# Side-chain swaps in a minibinder against ribosomal protein uL18

Target, archaeal large ribosomal subunit protein uL18: MKKTKTRISYHRKKSGKTNYKKRLALLKSQKDRLTIRRSNKYVMLQIIKYEPAGDKVLVSVSSSVLLRLGWKYSCKNIPACYLTGLLFGKTASEKKLKEAVLDLGLQTPIKGSRLYATLKGVVDSGLKVPCSEEVFPNEERITGKHISEKILKDFESIKTKITK

Starting minibinder, 84 residues: QSEDELVQALEDLKDYIEVEGDSKIADRMDDSIDAMIEGMGDKKVLSKTNDIIRDIANQYKGKNEIIYKRLEKMAAKLEAKLNQ

Modelled complex:
């Protein structure tokens, strides 16, 4: 018998890597949280500081920024997600943020997904985010080589602009 | 094949179609990928995804043989998972 119309607390997505224990420890640590959220066209990264009066956004970057750097492909595919993560970590470093813990919320963590492509970019930028390296997409997928040699070339160009 | 691996294959095919095919079709595939992730392990969701992939394959039949064959291979993988 359900207590409310929308309550489905006993049916959780099973990834083997996400559980309530890890999520509870994240909240208790009071460390800054890295969130990664995908909209219909973009991916958005934020670092959020917990405060009793309400969370404070310290850094926010959307993949739409890649368009201003000359990216001419989807802003939600794997290469775009990686580049956005890389840019985000650079932005966080400029604000003297050195670490965060990943907060997936209710997202199901899928190995090799856009979520982990985004996280790989953040980690490669030098921002310390605890994670398993085995979850990341391979380099062929990150660079867009799995799509075409043209996107691979453009990926490297944008990556150079970000890391310069 | 695990459902995680099926999601990865769907994302790769969606990314290919977005560049070499129709971006609206890639968006439709992306909606199906999100539904699969949300409903991981639910055979009704997997079956719906397979129906969508076959419908998209029909749109490329006779128009882009590379995309058509890749979509048909993907549908076969989804059907194999449904029969487990």
């Amino acid at each position: 018998m359900k207590k409310t119309k929308t309550r489905i607390s006993y049916h959780r997505k099973k990834s083997g890597k996400t559980n309530y224990k890890k999520r509870l420890a994240l909240l208790k640590s009071q460390k800054d949280r890295l969130t990664i959220r995908r909209s219909n066209k973009y991916v958005m990264l934020q670092i959020i500081k917990y405060e009793p009066a309400g969370d404070k956004v310290l850094v926010s970057v959307s993949s739409s920024v890649l368009l201003r750097l000359g990216w001419k492909y989807s802003c939600k595919n794997i290469p775009a997600c990686y580049l956005t993560g890389l840019l985000f970590g650079k932005t966080a470093s400029e604000k003297k943020l050195k670490e965060a813990v990943l907060d997936l919320g209710l997202q199901t963590p899928i190995k090799g997904s856009r979520l982990y492509a985004t996280l790989k970019g953040v980690v490669d930028s030098g921002l310390k985010v605890p994670c398993s390296e085995e979850v990341f997409p391979n380099e062929e997928r990150i660079t867009g080589k799995h799509i075409s040699e043209k996107i691979l070339k453009d990926f490297e160009s944008i990556k150079t602009k970000i890391t310069k | 094949q695990s459902e995680d691996e099926l999601v990865q294959a769907l994302e790769d095919l969606k990314d290919y179609i977005e560049v070499e095919g129709d971006s609206k079709i890639a968006d439709r595939m992306d909606d199906s990928i999100d539904a699969m992730i949300e409903g991981m392990g639910d055979k009704k969701v997997l079956s719906k995804t397979n129906d969508i992939i076959r419908d998209i394959a029909n749109q490329y039949k006779g128009k882009n043989e590379i995309i058509y064959k890749r979509l048909e291979k993907m549908a076969a993988k989804l059907e194999a998972k449904l029969n487990q």

The target site combines positive residues (R38, K76, R114, R141) with hydrophobic ones (I110, I147), and the binder meets it mainly through helices 1 and 2. All structures and binding outcomes here are computed, not measured. Each mutant is made from, and compared with, the best design so far, called the working design.

## Q8W

In helix 1, Q8 hydrogen-bonds to the target's K111 backbone and touches G112 and R141. Does Q8W help, hurt or make no difference?

It hurts predicted binding. W8 keeps those contacts, but the binder shifts and loses salt bridges from D27 and D30, perhaps to accommodate the bulky indole.

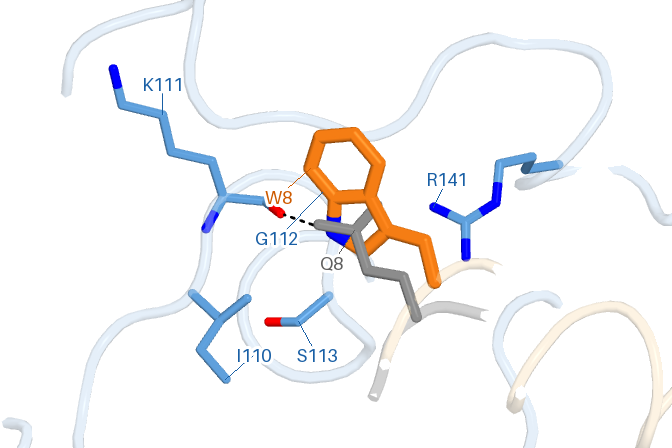
Q8W near target K111, G112 and R141, with the old side chain gray, the new one orange and target residues blue. Throughout, dashed lines are the polar contacts of just the one model drawn; the discussion ignores those that don't recur across predictions.

## K14A

Helix 1 holds K14 close to the target's R114. Does K14A improve complementarity?

Yes, predicted binding improves greatly, and the swap is kept. A14 only grazes R114, so removing repulsion between positive charges is the likely benefit. The binder shifts, with D4 gaining a hydrogen bond to the target's K111 backbone and E11 losing its salt bridges.

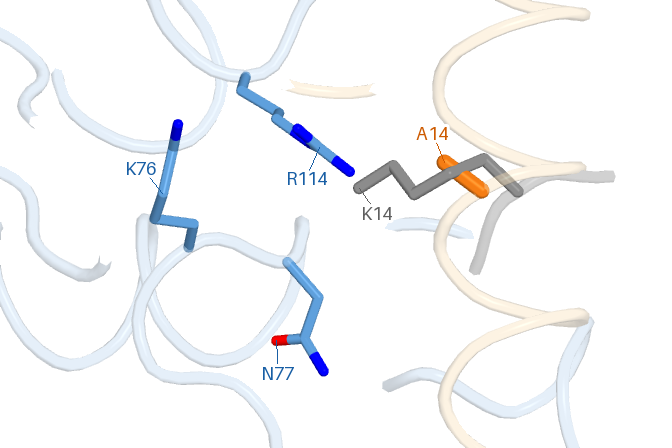
K14A beside target K76, N77 and R114.

## E11W, D12P, D15H, E18G

Along helix 1, E11 touches target S113 and R114, D12 meets R141 and H146, D15 salt-bridges R114, and E18 touches S74. Is a mutant with all four swaps a better binder?

No, it is predicted to be far poorer, with no reliable placement. Losing four acids may contribute, as may proline and glycine destabilizing the helix.

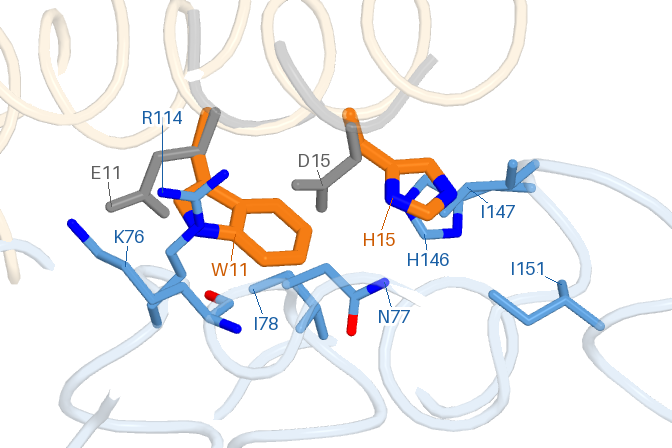
E11W and D15H laid onto the earlier pose, near target N77, R114 and I147.

## E11D, D12E, D31F

E11 hydrogen-bonds to the target's R114 backbone, D12 pairs with R141, and D31 in helix 2 grazes N40. How do these swaps rate?

They hurt predicted binding badly, leaving no dependable pose. E11D and D12E preserve charge, so side-chain reach may matter, but the added phenylalanine could equally be responsible.

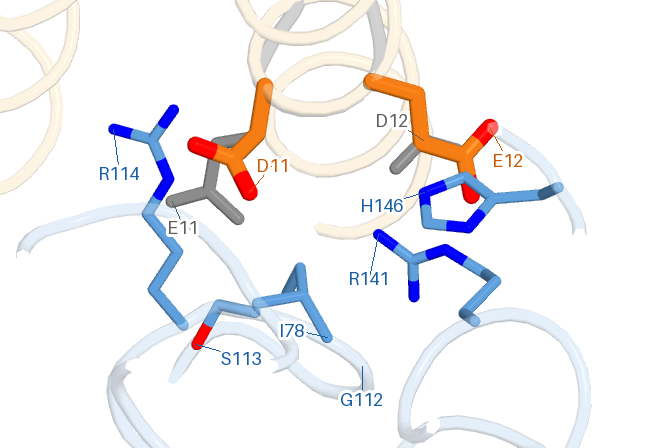
E11D and D12E laid onto the earlier pose, near target R114, R141 and H146.

## E38D

E38 in helix 2 brushes target L106 and Q107. Does shortening it improve the fit?

No, predicted binding is about the same, and the working design stands. D38 gains a salt bridge to target R38, but perhaps either acid supplies similar overall attraction.

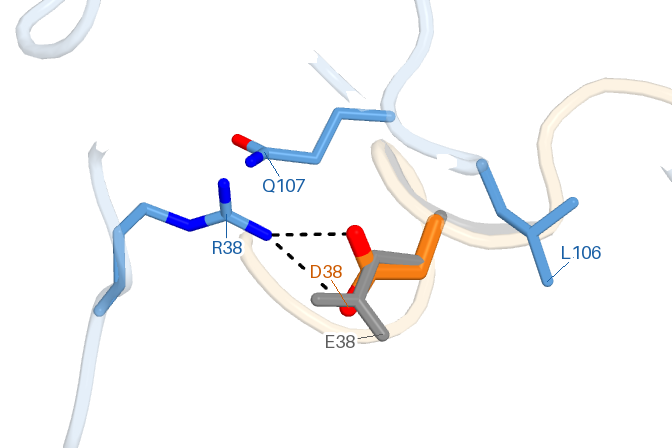
E38D beside target R38, L106 and Q107.

## D4P, Q8G, E18D, E38D

D4 and Q8 hydrogen-bond to the target's K111 backbone, E18 touches S74, and E38 brushes L106 and Q107. Does this mutant beat the working design?

No, its predicted binding is far poorer. D18 hydrogen-bonds to target S74 and D38 pairs with R38, but both bonds to K111 vanish. Proline and glycine may also loosen helix 1.

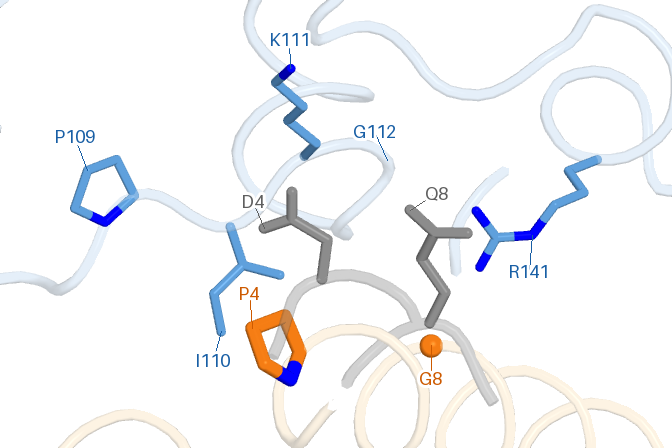
D4P and Q8G near target I110, K111 and R141.

## D15S, E18R, D30Q

D15 and helix 2's D30 both salt-bridge target R114, while E18 rests against S74. Are these swaps helpful, harmful or neutral?

They are very harmful in the prediction, which cannot place the binder reliably. Removing three acids and adding an arginine probably suits this positive site poorly.

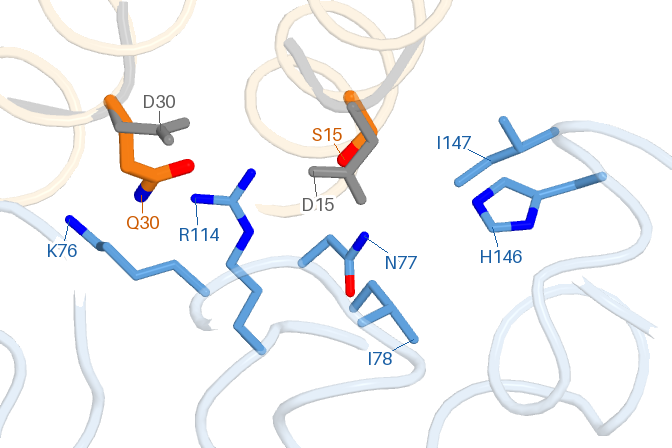
D15S and D30Q laid onto the earlier pose, near target K76, N77 and R114.

## Q8F, D15I, E38D

Q8 hydrogen-bonds to target K111, D15 contacts N77, I78, R114 and I147, and E38 skims L106 and Q107. Do these swaps improve complementarity?

Yes, predicted binding improves, and all three carry forward. In a shifted pose, F8 lies against target G112 and R141, I15 against N77 and I147, and D38 pairs with R38. Binder E11 regains its salt bridges. Since E38D alone is neutral, the new hydrophobic packing plausibly helps, though neither of the other swaps is isolated.

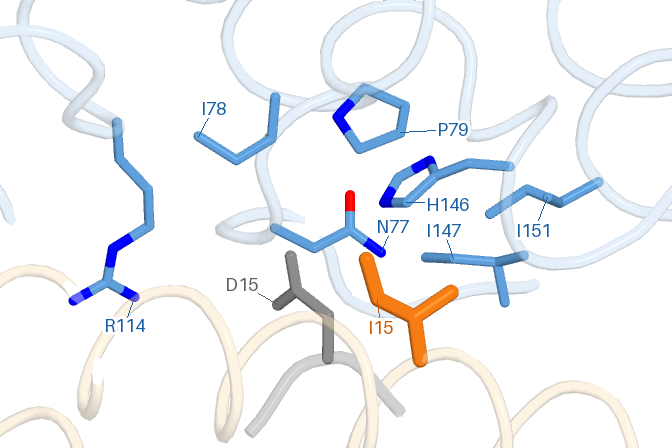
D15I among target N77, I78, R114 and I147.

## Y16L, D34Q, A35D

Y16 in helix 1 touches target I147. In helix 2, D34 salt-bridges target R38, K76 and R114, while A35 has no stable partner. Is this mutant a better binder?

No, it is predicted to be far poorer. L16 still reaches I147, but Q34 offers only a hydrogen bond to R38, and D35 finds no partner. The charge seems to be needed at position 34 itself.

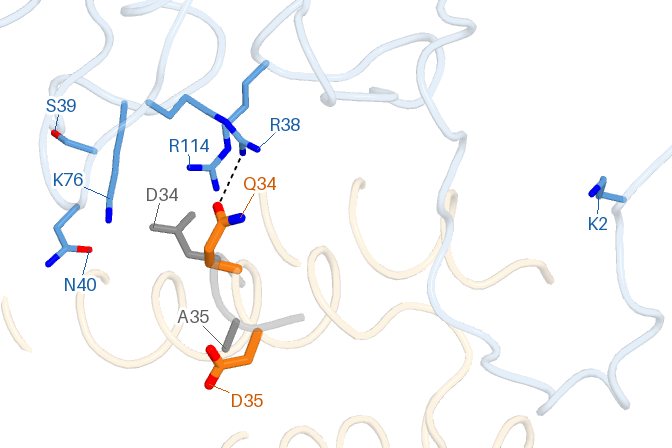
D34Q and A35D near target R38, K76 and R114.

## D38N

Binder D38 forms a salt bridge with target R38. Does D38N help, hurt or change nothing?

It hurts predicted binding. Asparagine is similar in size but hardly engages R38, which suggests that the negative charge is what counts.

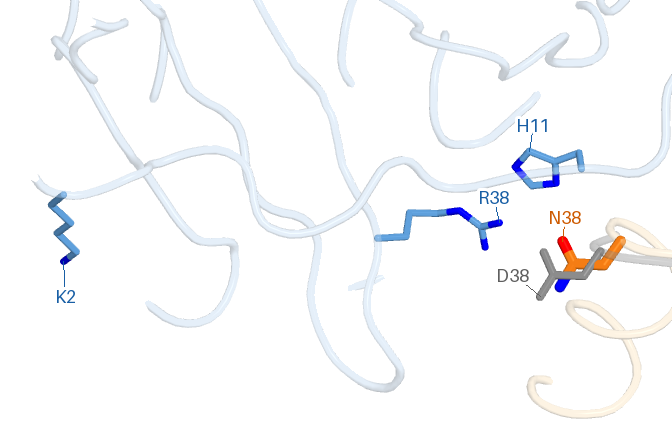
D38N near target K2, H11 and R38.

## D4P, D34S, M40F

D4 touches target I110, loop residue M40 grazes it, and D34 bridges R38, K76 and R114. Do these swaps improve the fit?

No, predicted binding worsens sharply, and no trustworthy pose emerges. Serine cannot replace the salt bridges of D34, a plausible cause, although the other swaps may contribute.

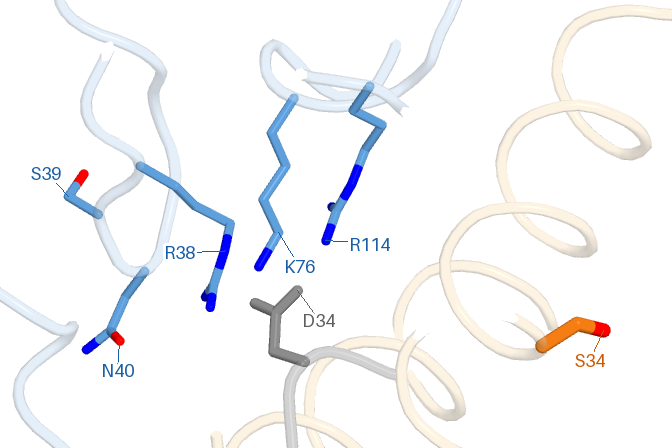
D34S laid onto the earlier pose, near target R38, K76 and R114.

## D4E, F8A, E11W, E18Q

D4 touches target I110, F8 meets G112 and R141, E11 salt-bridges R114 and R141, and E18 contacts Y73 and S74. Does this mutant outdo the working design?

No, it is modelled as far poorer, with its placement uncertain. Stripping both an aromatic ring and an acid from around target R141 may be costly.

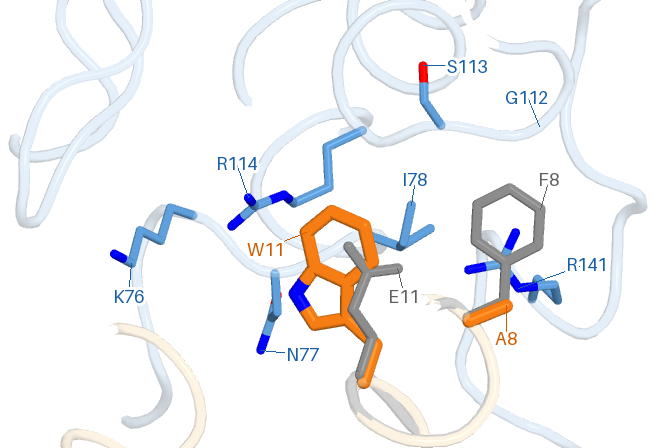
E11W and F8A laid onto the earlier pose, near target G112, R114 and R141.

## D4N, E11I, V19T, D38L

D4 touches target I110, E11 and D38 pair with target arginines, and helix 1's V19 meets Y73, S148 and K150. How does this combination rate?

It hurts predicted binding severely, and no credible complex results. The loss of three negative charges is a likely reason.

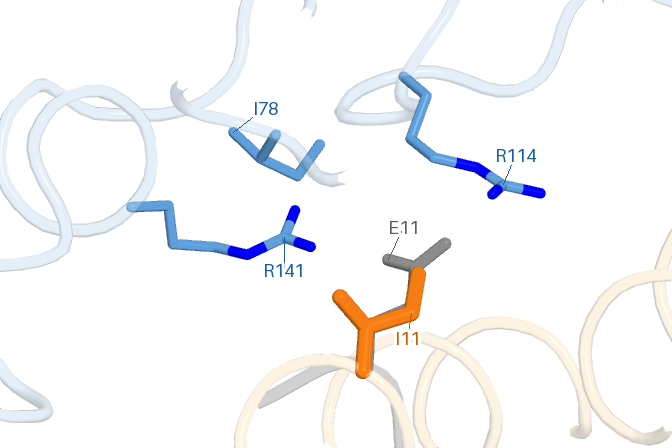
E11I laid onto the earlier pose, near target I78, R114 and R141.

## D4E, D30E, I37E, I52S

D4 touches target I110 and D30 touches K76, while I37 (helix 2) and I52 (helix 3) make no lasting contact. Do these swaps improve complementarity?

Yes, predicted binding improves, and all four join the working design. E37 salt-bridges target R38 and R114, and E30 adds a hydrogen bond to S74. E4 still meets I110, and S52 has no target partner. The new polar contacts may explain the gain, but no swap is tested alone.

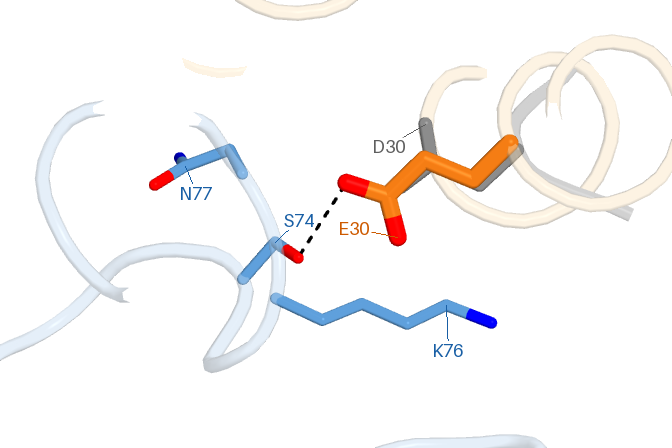
D30E beside target S74, K76 and N77.

## F8H

F8 now rests against target I110, G112 and R141. Is the F8H version a better binder?

No, the two are predicted to be on par, so F8 stays. H8 keeps that packing and hydrogen-bonds to target R141 and the K111 backbone. The cost of shedding water from a polar ring may offset those bonds.

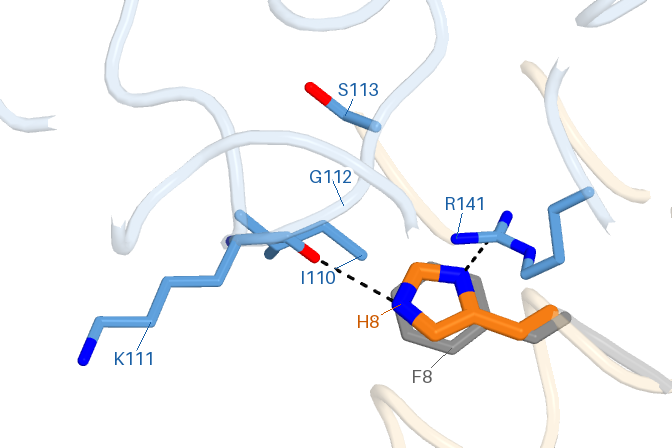
F8H among target I110, K111, G112 and R141.

## E18D, E20L, D34E, G41E

E18 contacts target Y73 and S74, and D34 bridges R38, K76 and R114. E20 (helix 1) and G41 (a loop) lack steady partners. Do these swaps help, hurt or neither?

They hurt predicted binding greatly. The binder moves, D18 merely brushes target K13, and the other new residues make no stable contact. Retaining charge at 18 and 34 may be insufficient when reach changes.

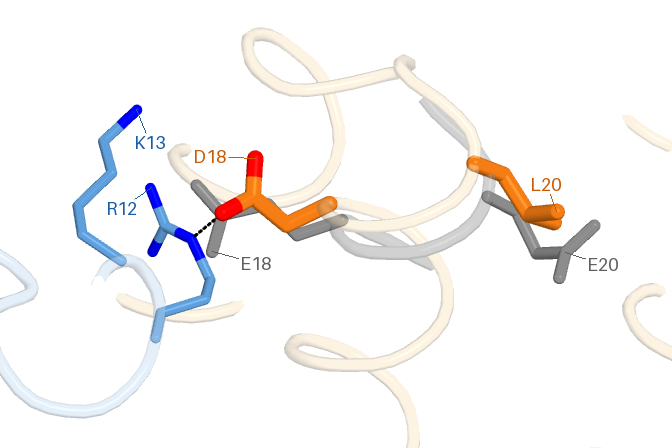
E18D and E20L near target R12 and K13, with the old binder laid onto the new pose.

## F8Q, V19I, E30D, I33V

F8 touches target I110, G112 and R141; V19 meets Y73, S148, K150 and I151; E30 contacts S74 and K76; and helix 2's I33 grazes R114. Does this set improve the fit?

No, predicted binding worsens. Q8 retains only R141, I19 only Y73 and I151, and D30 only S74, while V33 remains marginal. Thinner packing probably accounts for the decline.

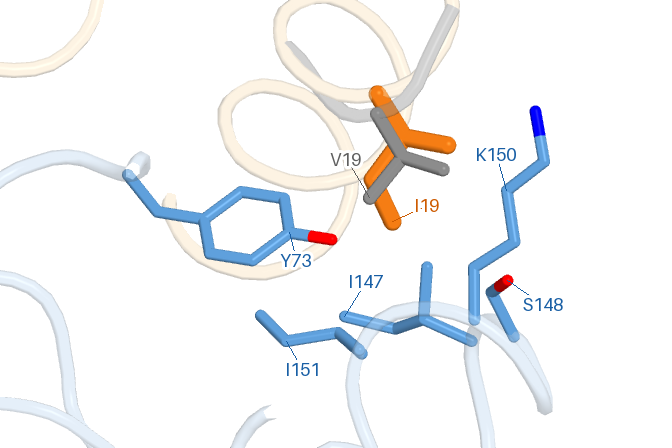
V19I near target Y73, S148, K150 and I151.

## F8D, E18H, D31N, I33V

F8 lies against target I110, G112 and R141, and E18 hydrogen-bonds to the S74 backbone. D31 and I33 skim target N40 and R114, respectively. Is this mutant a better binder?

No, it is predicted to be far poorer. D8 salt-bridges target R141 and H18 hydrogen-bonds to the K72 backbone, while N31 and V33 stay peripheral. These gains apparently cannot replace the lost ring packing and hydrogen bonds to S74.

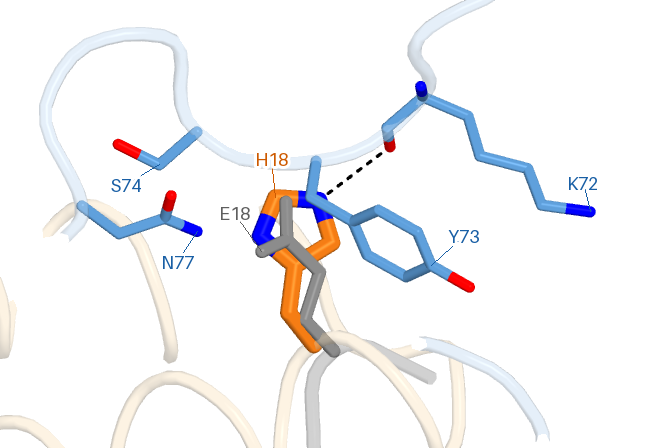
E18H beside target K72, Y73 and S74.

## The final design and what uL18 wants

Best design overall: QSEEELVFALEDLAIYIEVEGDSKIADRMEDSIDAMEDGMGDKKVLSKTNDSIRDIANQYKGKNEIIYKRLEKMAAKLEAKLNQ

It carries D4E, Q8F, K14A, D15I, D30E, I37E, E38D and I52S. Its interface is confidently modelled, and its predicted binding is far better than that of the starting design.

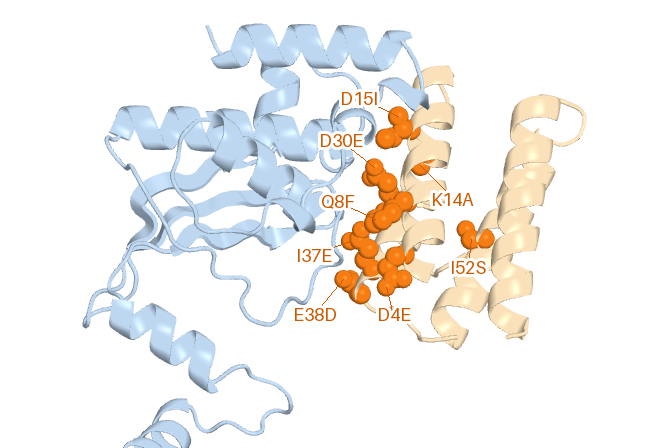
The final complex, with the target pale blue, the binder pale orange and side chains that differ from the start as orange spheres.

The predictions favor acids facing the target's positive residues: binder D34, E37 and D38 around the cluster of R38, K76 and R114, and E11 opposite R141. They also favor glutamates at 18 and 30 that reach target S74, while binder D12 hydrogen-bonds to H146.

For packing, they favor phenylalanine or histidine at 8 against target I110, G112 and R141, binder I15 and Y16 against I147, and V19 beside Y73 and I151. Position 14 fares better small and neutral.

They disfavor lysine at 14, tryptophan at 8 and loss of charge at 38. Mutants that alter E11, E18 or D34, or put proline or glycine in helix 1, all fare far worse, although that evidence comes only from combined swaps.